Refining an antibody against a Paenibacillus helix-turn-helix protein

The target, a helix-turn-helix domain-containing protein from Paenibacillus: MDIDNMDVKEYRKLVGIRIEELRMKYGLQKNEVAAKLGVVPGNIYNYEVGKASPPPQILVQMAELFHTTVDYLTLKTDDPSPRGETDDIDVEQLVNKVWKYKGVELTEEEKMKVYNLLKNGLDLIK

The starting antibody Fv: VH: QVQLVQSGAEVKKPGASVKVSCRASGYAFRLFAMSWVRQAPGQGLEWMGWILLRLGKTDYSQKLQGRVTMTTDTSTNTVYMELRTLQSDDTAVYYCARGVILEDGGQTSLNLSVWGQGTTVTVSS VL: DVVMTQSPLSLPVTLGQPASISCRSSQSLVDSDGDNLLNWFQQGPGQSPRRLIYKASNRSSGVPDRFSGSGSGTDFTLKISRVEAEDVGVYYCMQSIQARVTFGGGTKVEIK

Predicted structure:
């Protein structure tokens, strides 16, 4: 993370932008978000413009409300997705990984032969 | 890890245009502003303008207004700077530099925290 | 635009000795919170600029503590307590109080 090179006012501004964008994504007004979080609309305004930081409890509630993570809201990741959302296996991306069979690493040639068989089989099914 | 990687060196004739790219990685591309700064051989640093990536909003130096255009491609996390009607005194190294725009009491401020490697543009007949 | 004036233009130094660079602005760089929005950059030979100092005295991440900044309002100083061979290059001050940033003319530091 590049937060270490960031002034605190810059950091708060960027967090506020993420909050505003998430609120707008869900079509919510500031007063609607405030009501859902148990705060006044002025607090939402201050968070969005970077005048104040949301306390930890509010960050957790925002993450739940906006279907995201505290890590996303606090700039620790650029991925807004909740944890575990990418557990599926994309067969085409497997080719970028090292493959082992019975503890022995496959050569690139062996890997590509197995990958092509898998791909050809999938093409026949689809 | 934050990186700004610029396109390669260019040689242009007077009157031509150049378009330099700056590809960002390792951070939330859309949240920041990108400035362009150039440096003529043996000279100091000259600010050219900035683009606020989220909104596409720009501000250019008065000297270059009308000749410079900055654009983005969010699908590739890339900022472009195009300089038109090139003259020999446009020969310089062109840098992109990332910052955060802050507004306070009607004042807009910006710092330049991360810099690209530079792109040499040579304008010669 | 804010005019930034650096001195000296050239600064030959002996290894291990201190160096001091001055920067003046044509107007105050103090923002509404009382922060001095003056920055220092280092550009080694053939290198891109690197920010050393922001808000007059704050070192950027990874910058050695032999670099220090001071000053307020319109007068600022960058000090290198013990110059090392890797410190050669050109140093620039920059005001960031306006988004239309401006740089000083630079100070070339070289080993004599």
């Amino acid at each position: 993370m590049d937060i270490d090179n960031m002034d605190v006012k810059e950091y708060r501004k960027l967090v506020g932008i993420r909050i505003e964008e998430l609120r707008m994504k869900y079509g919510l007004q500031k007063n609607e978000v405030a009501a859902k979080l148990g705060v006044v609309p002025g607090n939402i305004y201050n968070y969005e413009v970077g005048k104040a930081s949301p306390p930890p409890q509010i960050l957790v509630q925002m993450a739940e409300l906006f279907h995201t993570t505290v890590d996303y809201l606090t700039l620790k990741t650029d991925d807004p997705s909740p944890r575990g959302e990418t557990d599926d296996i994309d067969v085409e991306q497997l080719v970028n990984k090292v493959w082992k069979y019975k503890g022995v690493e496959l050569t690139e040639e062996e890997k590509m032969k197995v990958y092509n068989l898998l791909k050809n089989g999938l093409d026949l099914i689809k | 890890q934050v990186q700004l990687v610029q396109s390669g060196a260019e040689v242009k004739k007077p009157g031509a245009s150049v378009k330099v790219s700056c590809r960002a990685s390792g951070y939330a591309f859309r949240l920041f502003a990108m400035s362009w700064v150039r440096q003529a051989p043996g000279q100091g640093l000259e600010w050219m303008g900035w683009i606020l990536l989220r909104l596409g909003k720009t501000d250019y130096s008065q000297k270059l207004q009308g000749r410079v255009t900055m654009t983005t491609d969010t699908s590739t996390n890339t900022v472009y700077m195009e300089l038109r009607t090139l003259q020999s005194d446009d020969t310089a190294v062109y840098y992109c530099a990332r910052g955060v725009i802050l507004e306070d009491g009607g004042q807009t401020s910006l710092n330049l925290s991360v810099w690209g490697q530079g792109t040499t543009v040579t304008v010669s007949s | 635009d804010v005019v930034m004036t650096q001195s000296p233009l050239s600064l030959p130094v002996t290894l291990g000795q201190p160096a001091s660079i001055s920067c003046r602005s044509s107007q105050s760089l103090v923002d509404s919170d009382g922060d001095n929005l003056l920055n220092w950059f280092q550009q080694g030979p053939g290198q891109s600029p690197r920010r050393l100092i922001y808000k007059a005295s704050n070192r950027s991440s990874g910058v050695p503590d032999r670099f220090s900044g001071s000053g307020s309002g319109t007068d600022f100083t960058l000090k290198i307590s013990r110059v090392e061979a890797e410190d050669v290059g050109v140093y620039y001050c920059m005001q960031s109080i306006q988004a239309r940033v401006t740089f000083g003319g630079g100070t070339k530091v070289e080993i004599k």

Residues are numbered sequentially along each chain, not by an antibody convention. All structures and effects on binding described here were computed, not measured.

The site combined an acidic stretch near the target's N-terminus with the helix that follows it. Heavy-chain Leu31, Phe32 and Val100 covered a hydrophobic patch formed by target Met6, Leu14 and Ile17, with heavy-chain Leu102 alongside. Salt bridges flanked this patch: heavy-chain Arg30 and Arg54 paired with target Glu21, light-chain Lys55 with target Asp7, and light-chain Asp31, Asp33 and Asp35 with target Lys9. Each round modified the best design so far, the incumbent, and was compared with it.

Round 1 put valine in place of heavy-chain Arg98, aspartate in place of heavy-chain Val100 and arginine in place of light-chain Asp35. The variant ranked far lower and could not be placed reliably on the target. Charge repulsion was a plausible cause, since aspartate would sit near target Glu10 and arginine would face target Lys9, but no replacement was tested separately.

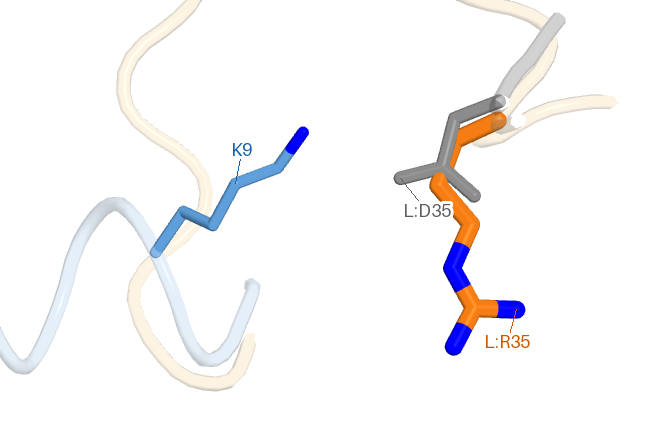
Arginine (new, orange) in place of light-chain Asp35 (old, gray), laid onto the earlier pose beside target Lys9 (blue). In every panel, a dashed line is a polar contact in that particular model; some don't hold up in repeat predictions, and the text doesn't count them.

Round 2 tried asparagine in place of heavy-chain Asp104, in CDR-H3, and predicted affinity fell. Neither side chain held a steady contact with the target. The antibody shifted, however, bringing light-chain Lys55 near target Lys9, a possible source of repulsion.

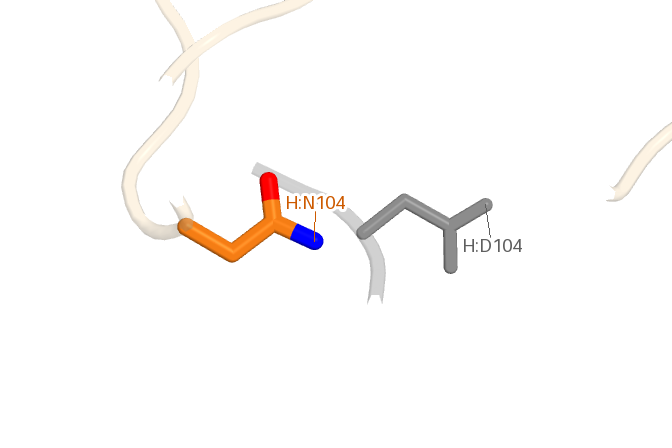
Asparagine in place of heavy-chain Asp104, with the old antibody laid onto the new pose.

Round 3 combined heavy-chain replacements: phenylalanine in place of Leu31, asparagine in place of Arg54 and lysine in place of Arg98. The modelled interface deteriorated sharply, leaving no dependable pose. Leu31 had fitted against target Leu14, Ile17 and Arg18, where a ring may have been too bulky, and asparagine could not reproduce Arg54's salt bridge.

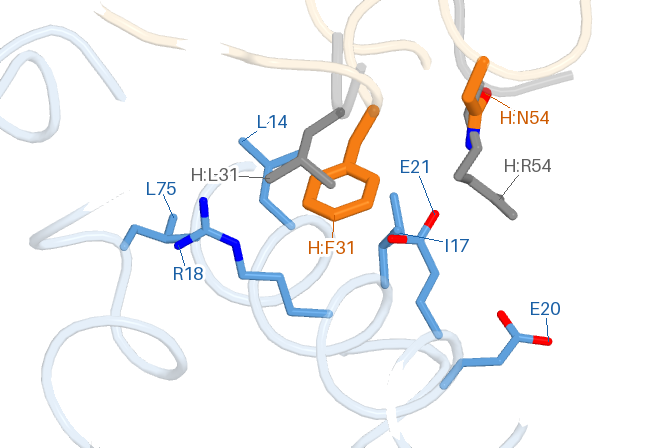
Phenylalanine and asparagine in place of heavy-chain Leu31 and Arg54, laid onto the earlier pose near target Leu14, Ile17, Arg18 and Glu21.

Round 4 placed leucine in place of heavy-chain Ile101. This ranked higher and displaced the starting design as incumbent. Both isomers only grazed target Lys13, but neighbouring heavy-chain Val100 now packed against that lysine, while heavy-chain Val2 left target Asp2. The different branching may have let CDR-H3 settle more closely.

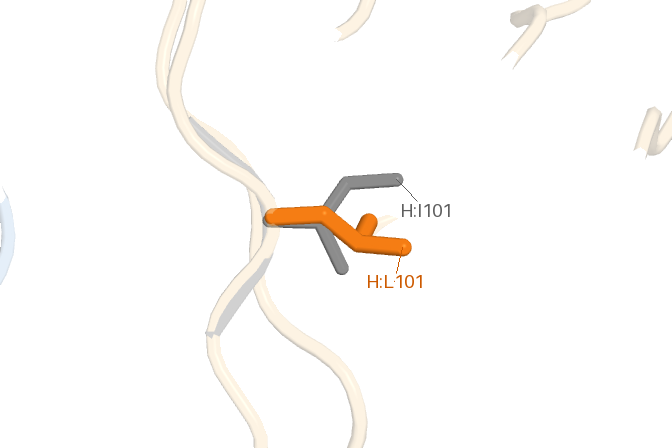
Leucine in place of heavy-chain Ile101, with the old antibody laid onto the new pose.

Round 5 gave the heavy chain tryptophan in place of Met34 and asparagine in place of both Asp104 and Ser109. Predicted affinity rose, and all were carried forward. None contacted the target steadily, suggesting an indirect effect: heavy-chain Tyr27 gained packing on target Asp4 and Met6 and a hydrogen bond to the former, while heavy-chain Leu31 lost target Leu14. Asn104 had been unfavorable alone in an earlier background, and no single replacement could be credited here.

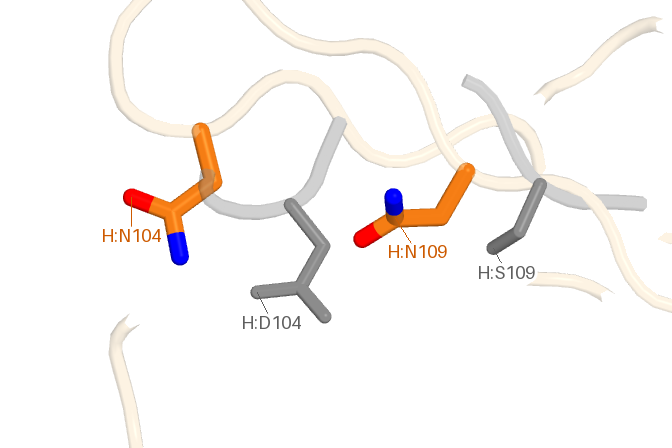
Asparagines in place of heavy-chain Asp104 and Ser109.

Round 6 introduced proline in place of heavy-chain Leu53, in CDR-H2. The modelled interface improved, making this the incumbent. Neither residue engaged the target, but heavy-chain Tyr27 moved from target Asp4 and Met6 to the target loop of Lys76, Thr77 and Asp78. Proline restricts the backbone and may have influenced adjacent loops, though the contacts did not establish how.

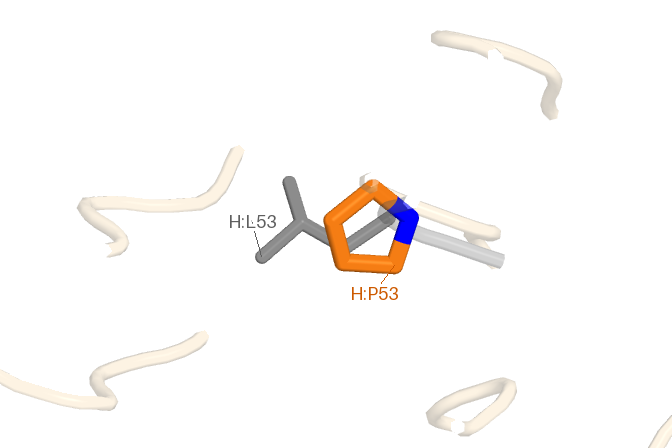
Proline in place of heavy-chain Leu53.

In round 7, arginine in place of heavy-chain Val100 ranked far lower and yielded no reliable pose. Valine had nestled among target Met6, Glu10, Lys13 and Leu14. Together with the aspartate variant of round 1, this suggested that the pocket suited a compact, nonpolar side chain better than either charge.

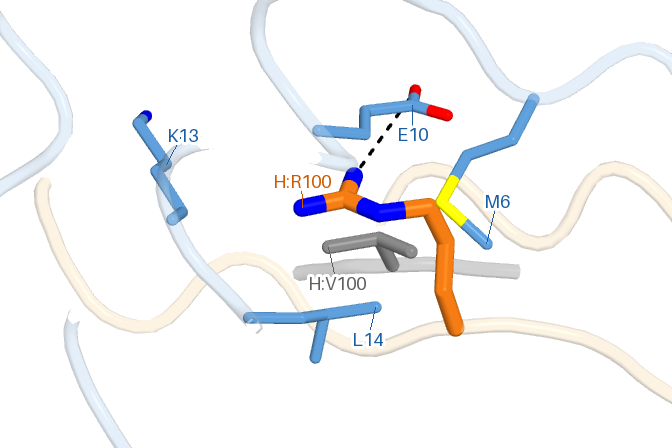
Arginine in place of heavy-chain Val100, with target Met6, Glu10, Lys13 and Leu14.

Round 8 used valine in place of heavy-chain Phe32, phenylalanine in place of heavy-chain Arg54 and threonine in place of light-chain Lys55. Predicted affinity fell steeply. In a shifted pose, the smaller valine kept target Leu14 but lost Met6, and threonine gave up the salt bridge to target Asp7. The new phenylalanine still covered target Ile17, while heavy-chain Tyr27 slid to target Leu75. Lost packing and lost charge pairing could both have contributed.

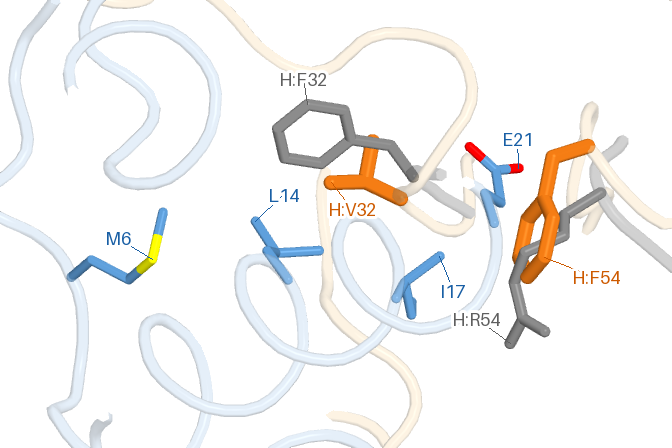
Valine and phenylalanine in place of heavy-chain Phe32 and Arg54, with target Met6, Leu14, Ile17 and Glu21.

Round 9 tested serine in place of heavy-chain Arg98, and the modelled interface deteriorated greatly. This arginine had initially just brushed target Asp2, but by now it formed a salt bridge with target Asp4 and a hydrogen bond to that residue's backbone. Short, neutral serine made neither, and hydrophobic contacts with target Met6 and Ile17 also thinned. A marginal residue had apparently become an anchor.

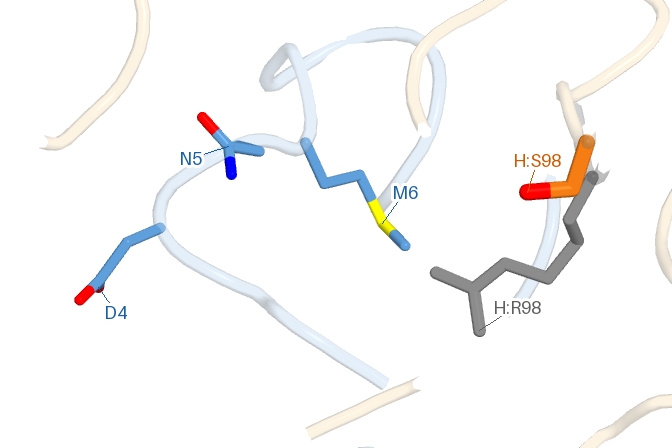
Serine in place of heavy-chain Arg98, with target Asp4, Asn5 and Met6.

With proline in place of heavy-chain Ala28, in CDR-H1, round 10 ranked far lower. Alanine's backbone had hydrogen-bonded to target Asp78. Proline, which has no amide hydrogen to donate, lost that bond and rested against target Leu75. Heavy-chain Phe29 took up a backbone bond to target Asp78, but CDR-H3 lost packing on target Lys9 and Lys13, so the disturbance seemed to spread.

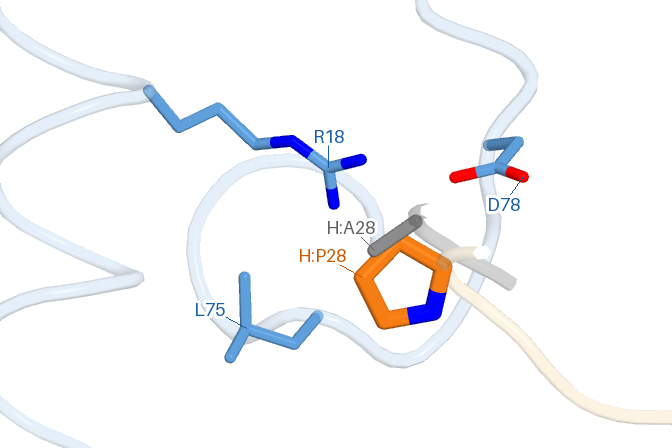
Proline in place of heavy-chain Ala28, with target Arg18, Leu75 and Asp78.

Round 11 put methionine in place of the same Ala28, and predicted affinity fell. Methionine kept the backbone bond and reached target Leu14 and Leu75, but the pose shifted, heavy-chain Arg98 traded target Asp4 for Asp2, and heavy-chain Val100 lost target Met6. With both proline and methionine, extra local packing appeared to come at the expense of CDR-H3.

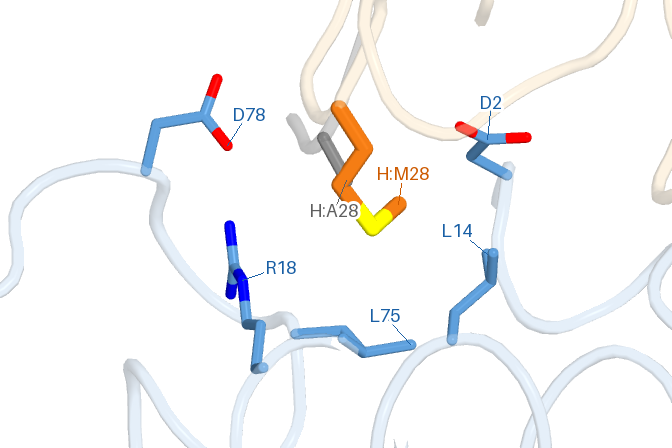
Methionine in place of heavy-chain Ala28, with target Asp2, Leu14, Arg18, Leu75 and Asp78.

Round 12 brought asparagine in place of heavy-chain Arg30, glycine in place of heavy-chain Val114 and glutamine in place of light-chain Asp33. The modelled interface deteriorated severely. These positions lost, respectively, the salt bridge to target Glu21, packing on target Asn5 and the salt bridge to target Lys9, which light-chain Asp31 also released. Neutral amides seemed poor substitutes for charges, although the individual costs could not be separated.

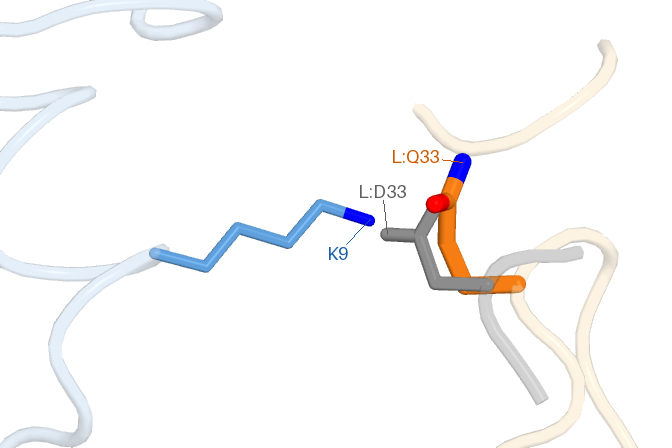
Glutamine in place of light-chain Asp33, with target Lys9.

Round 13 altered heavy-chain CDR-H1 with isoleucine in place of Gly26, arginine in place of Tyr27 and methionine in place of Leu31. It ranked far lower. Isoleucine found no steady partner, and methionine exchanged target Leu14 for Arg18. Arginine lacked tyrosine's broad contact with the target loop, sat near the like charge of target Lys76, and paired with target Asp4, which lost its bridge to heavy-chain Arg98. The new salt bridge may simply have displaced an existing one.

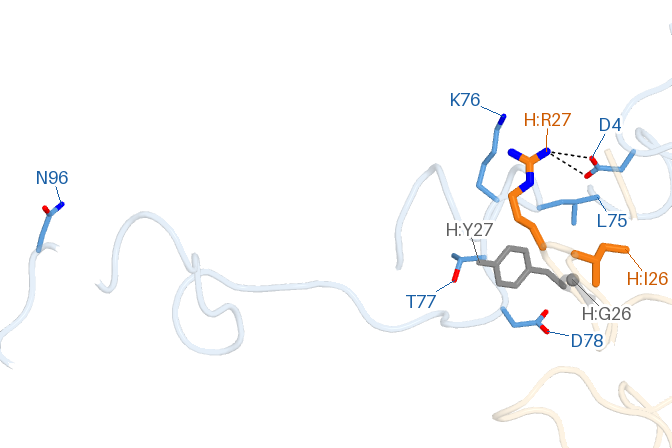
Isoleucine and arginine in place of heavy-chain Gly26 and Tyr27, with target Asp4, Leu75 to Asp78, and Asn96.

Round 14 tried aspartate in place of heavy-chain Gly26, and predicted affinity fell. Glycine had lightly touched target Asp78 and Asn96, whereas aspartate lay near target Asp4, probably repelling it. Heavy-chain Tyr27 gained a hydrogen bond to that Asp4 but lost target Lys76, and heavy-chain Leu31 lost target Ile17.

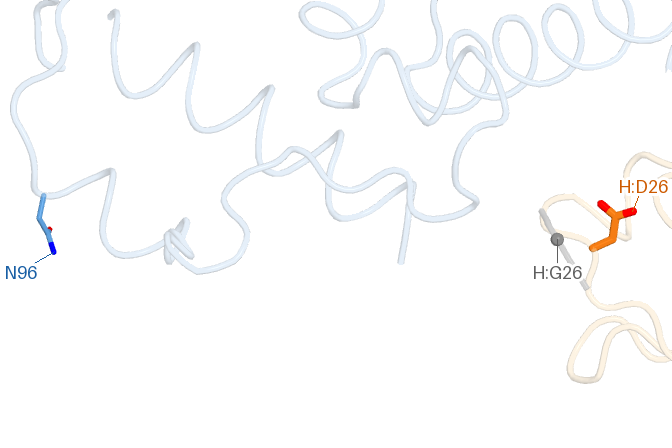
Aspartate in place of heavy-chain Gly26, with target Asn96.

The round 6 design remained the best, ranking far higher than the start, with a confidently predicted interface. It carried heavy-chain Trp34, Pro53, Leu101, Asn104 and Asn109, and an unchanged light chain.

Its sequence: VH: QVQLVQSGAEVKKPGASVKVSCRASGYAFRLFAWSWVRQAPGQGLEWMGWILPRLGKTDYSQKLQGRVTMTTDTSTNTVYMELRTLQSDDTAVYYCARGVLLENGGQTNLNLSVWGQGTTVTVSS VL: DVVMTQSPLSLPVTLGQPASISCRSSQSLVDSDGDNLLNWFQQGPGQSPRRLIYKASNRSSGVPDRFSGSGSGTDFTLKISRVEAEDVGVYYCMQSIQARVTFGGGTKVEIK

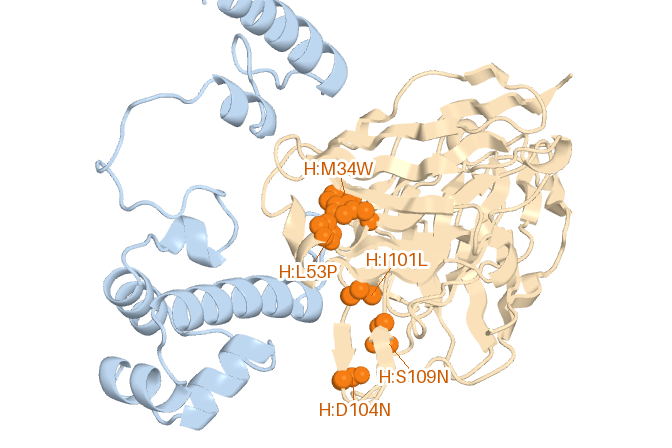
The final complex, with the target pale blue, the antibody pale orange and the side chains that differ from the start as orange spheres.

Against this target, the predictions favored a closely fitted nonpolar centre: heavy-chain Leu31, Phe32 and compact Val100 over target Met6, Leu14 and Ile17, with heavy-chain Leu102 along target Lys9, Glu10 and Lys13. Around it they favored complementary charges, namely heavy-chain Arg98 for target Asp4 and, on evidence from combined replacements, heavy-chain Arg30 for target Glu21, light-chain Lys55 for target Asp7 and the light-chain aspartates for target Lys9. Near target Asp78, they preferred aromatic heavy-chain Tyr27 between small residues. Changes to avoid included charge at heavy-chain position 100, an acid at 26, proline or bulk at 28 and a short side chain at 98. The predicted gains came from positions with little or no target contact, with the side chains that carried the interface left unchanged.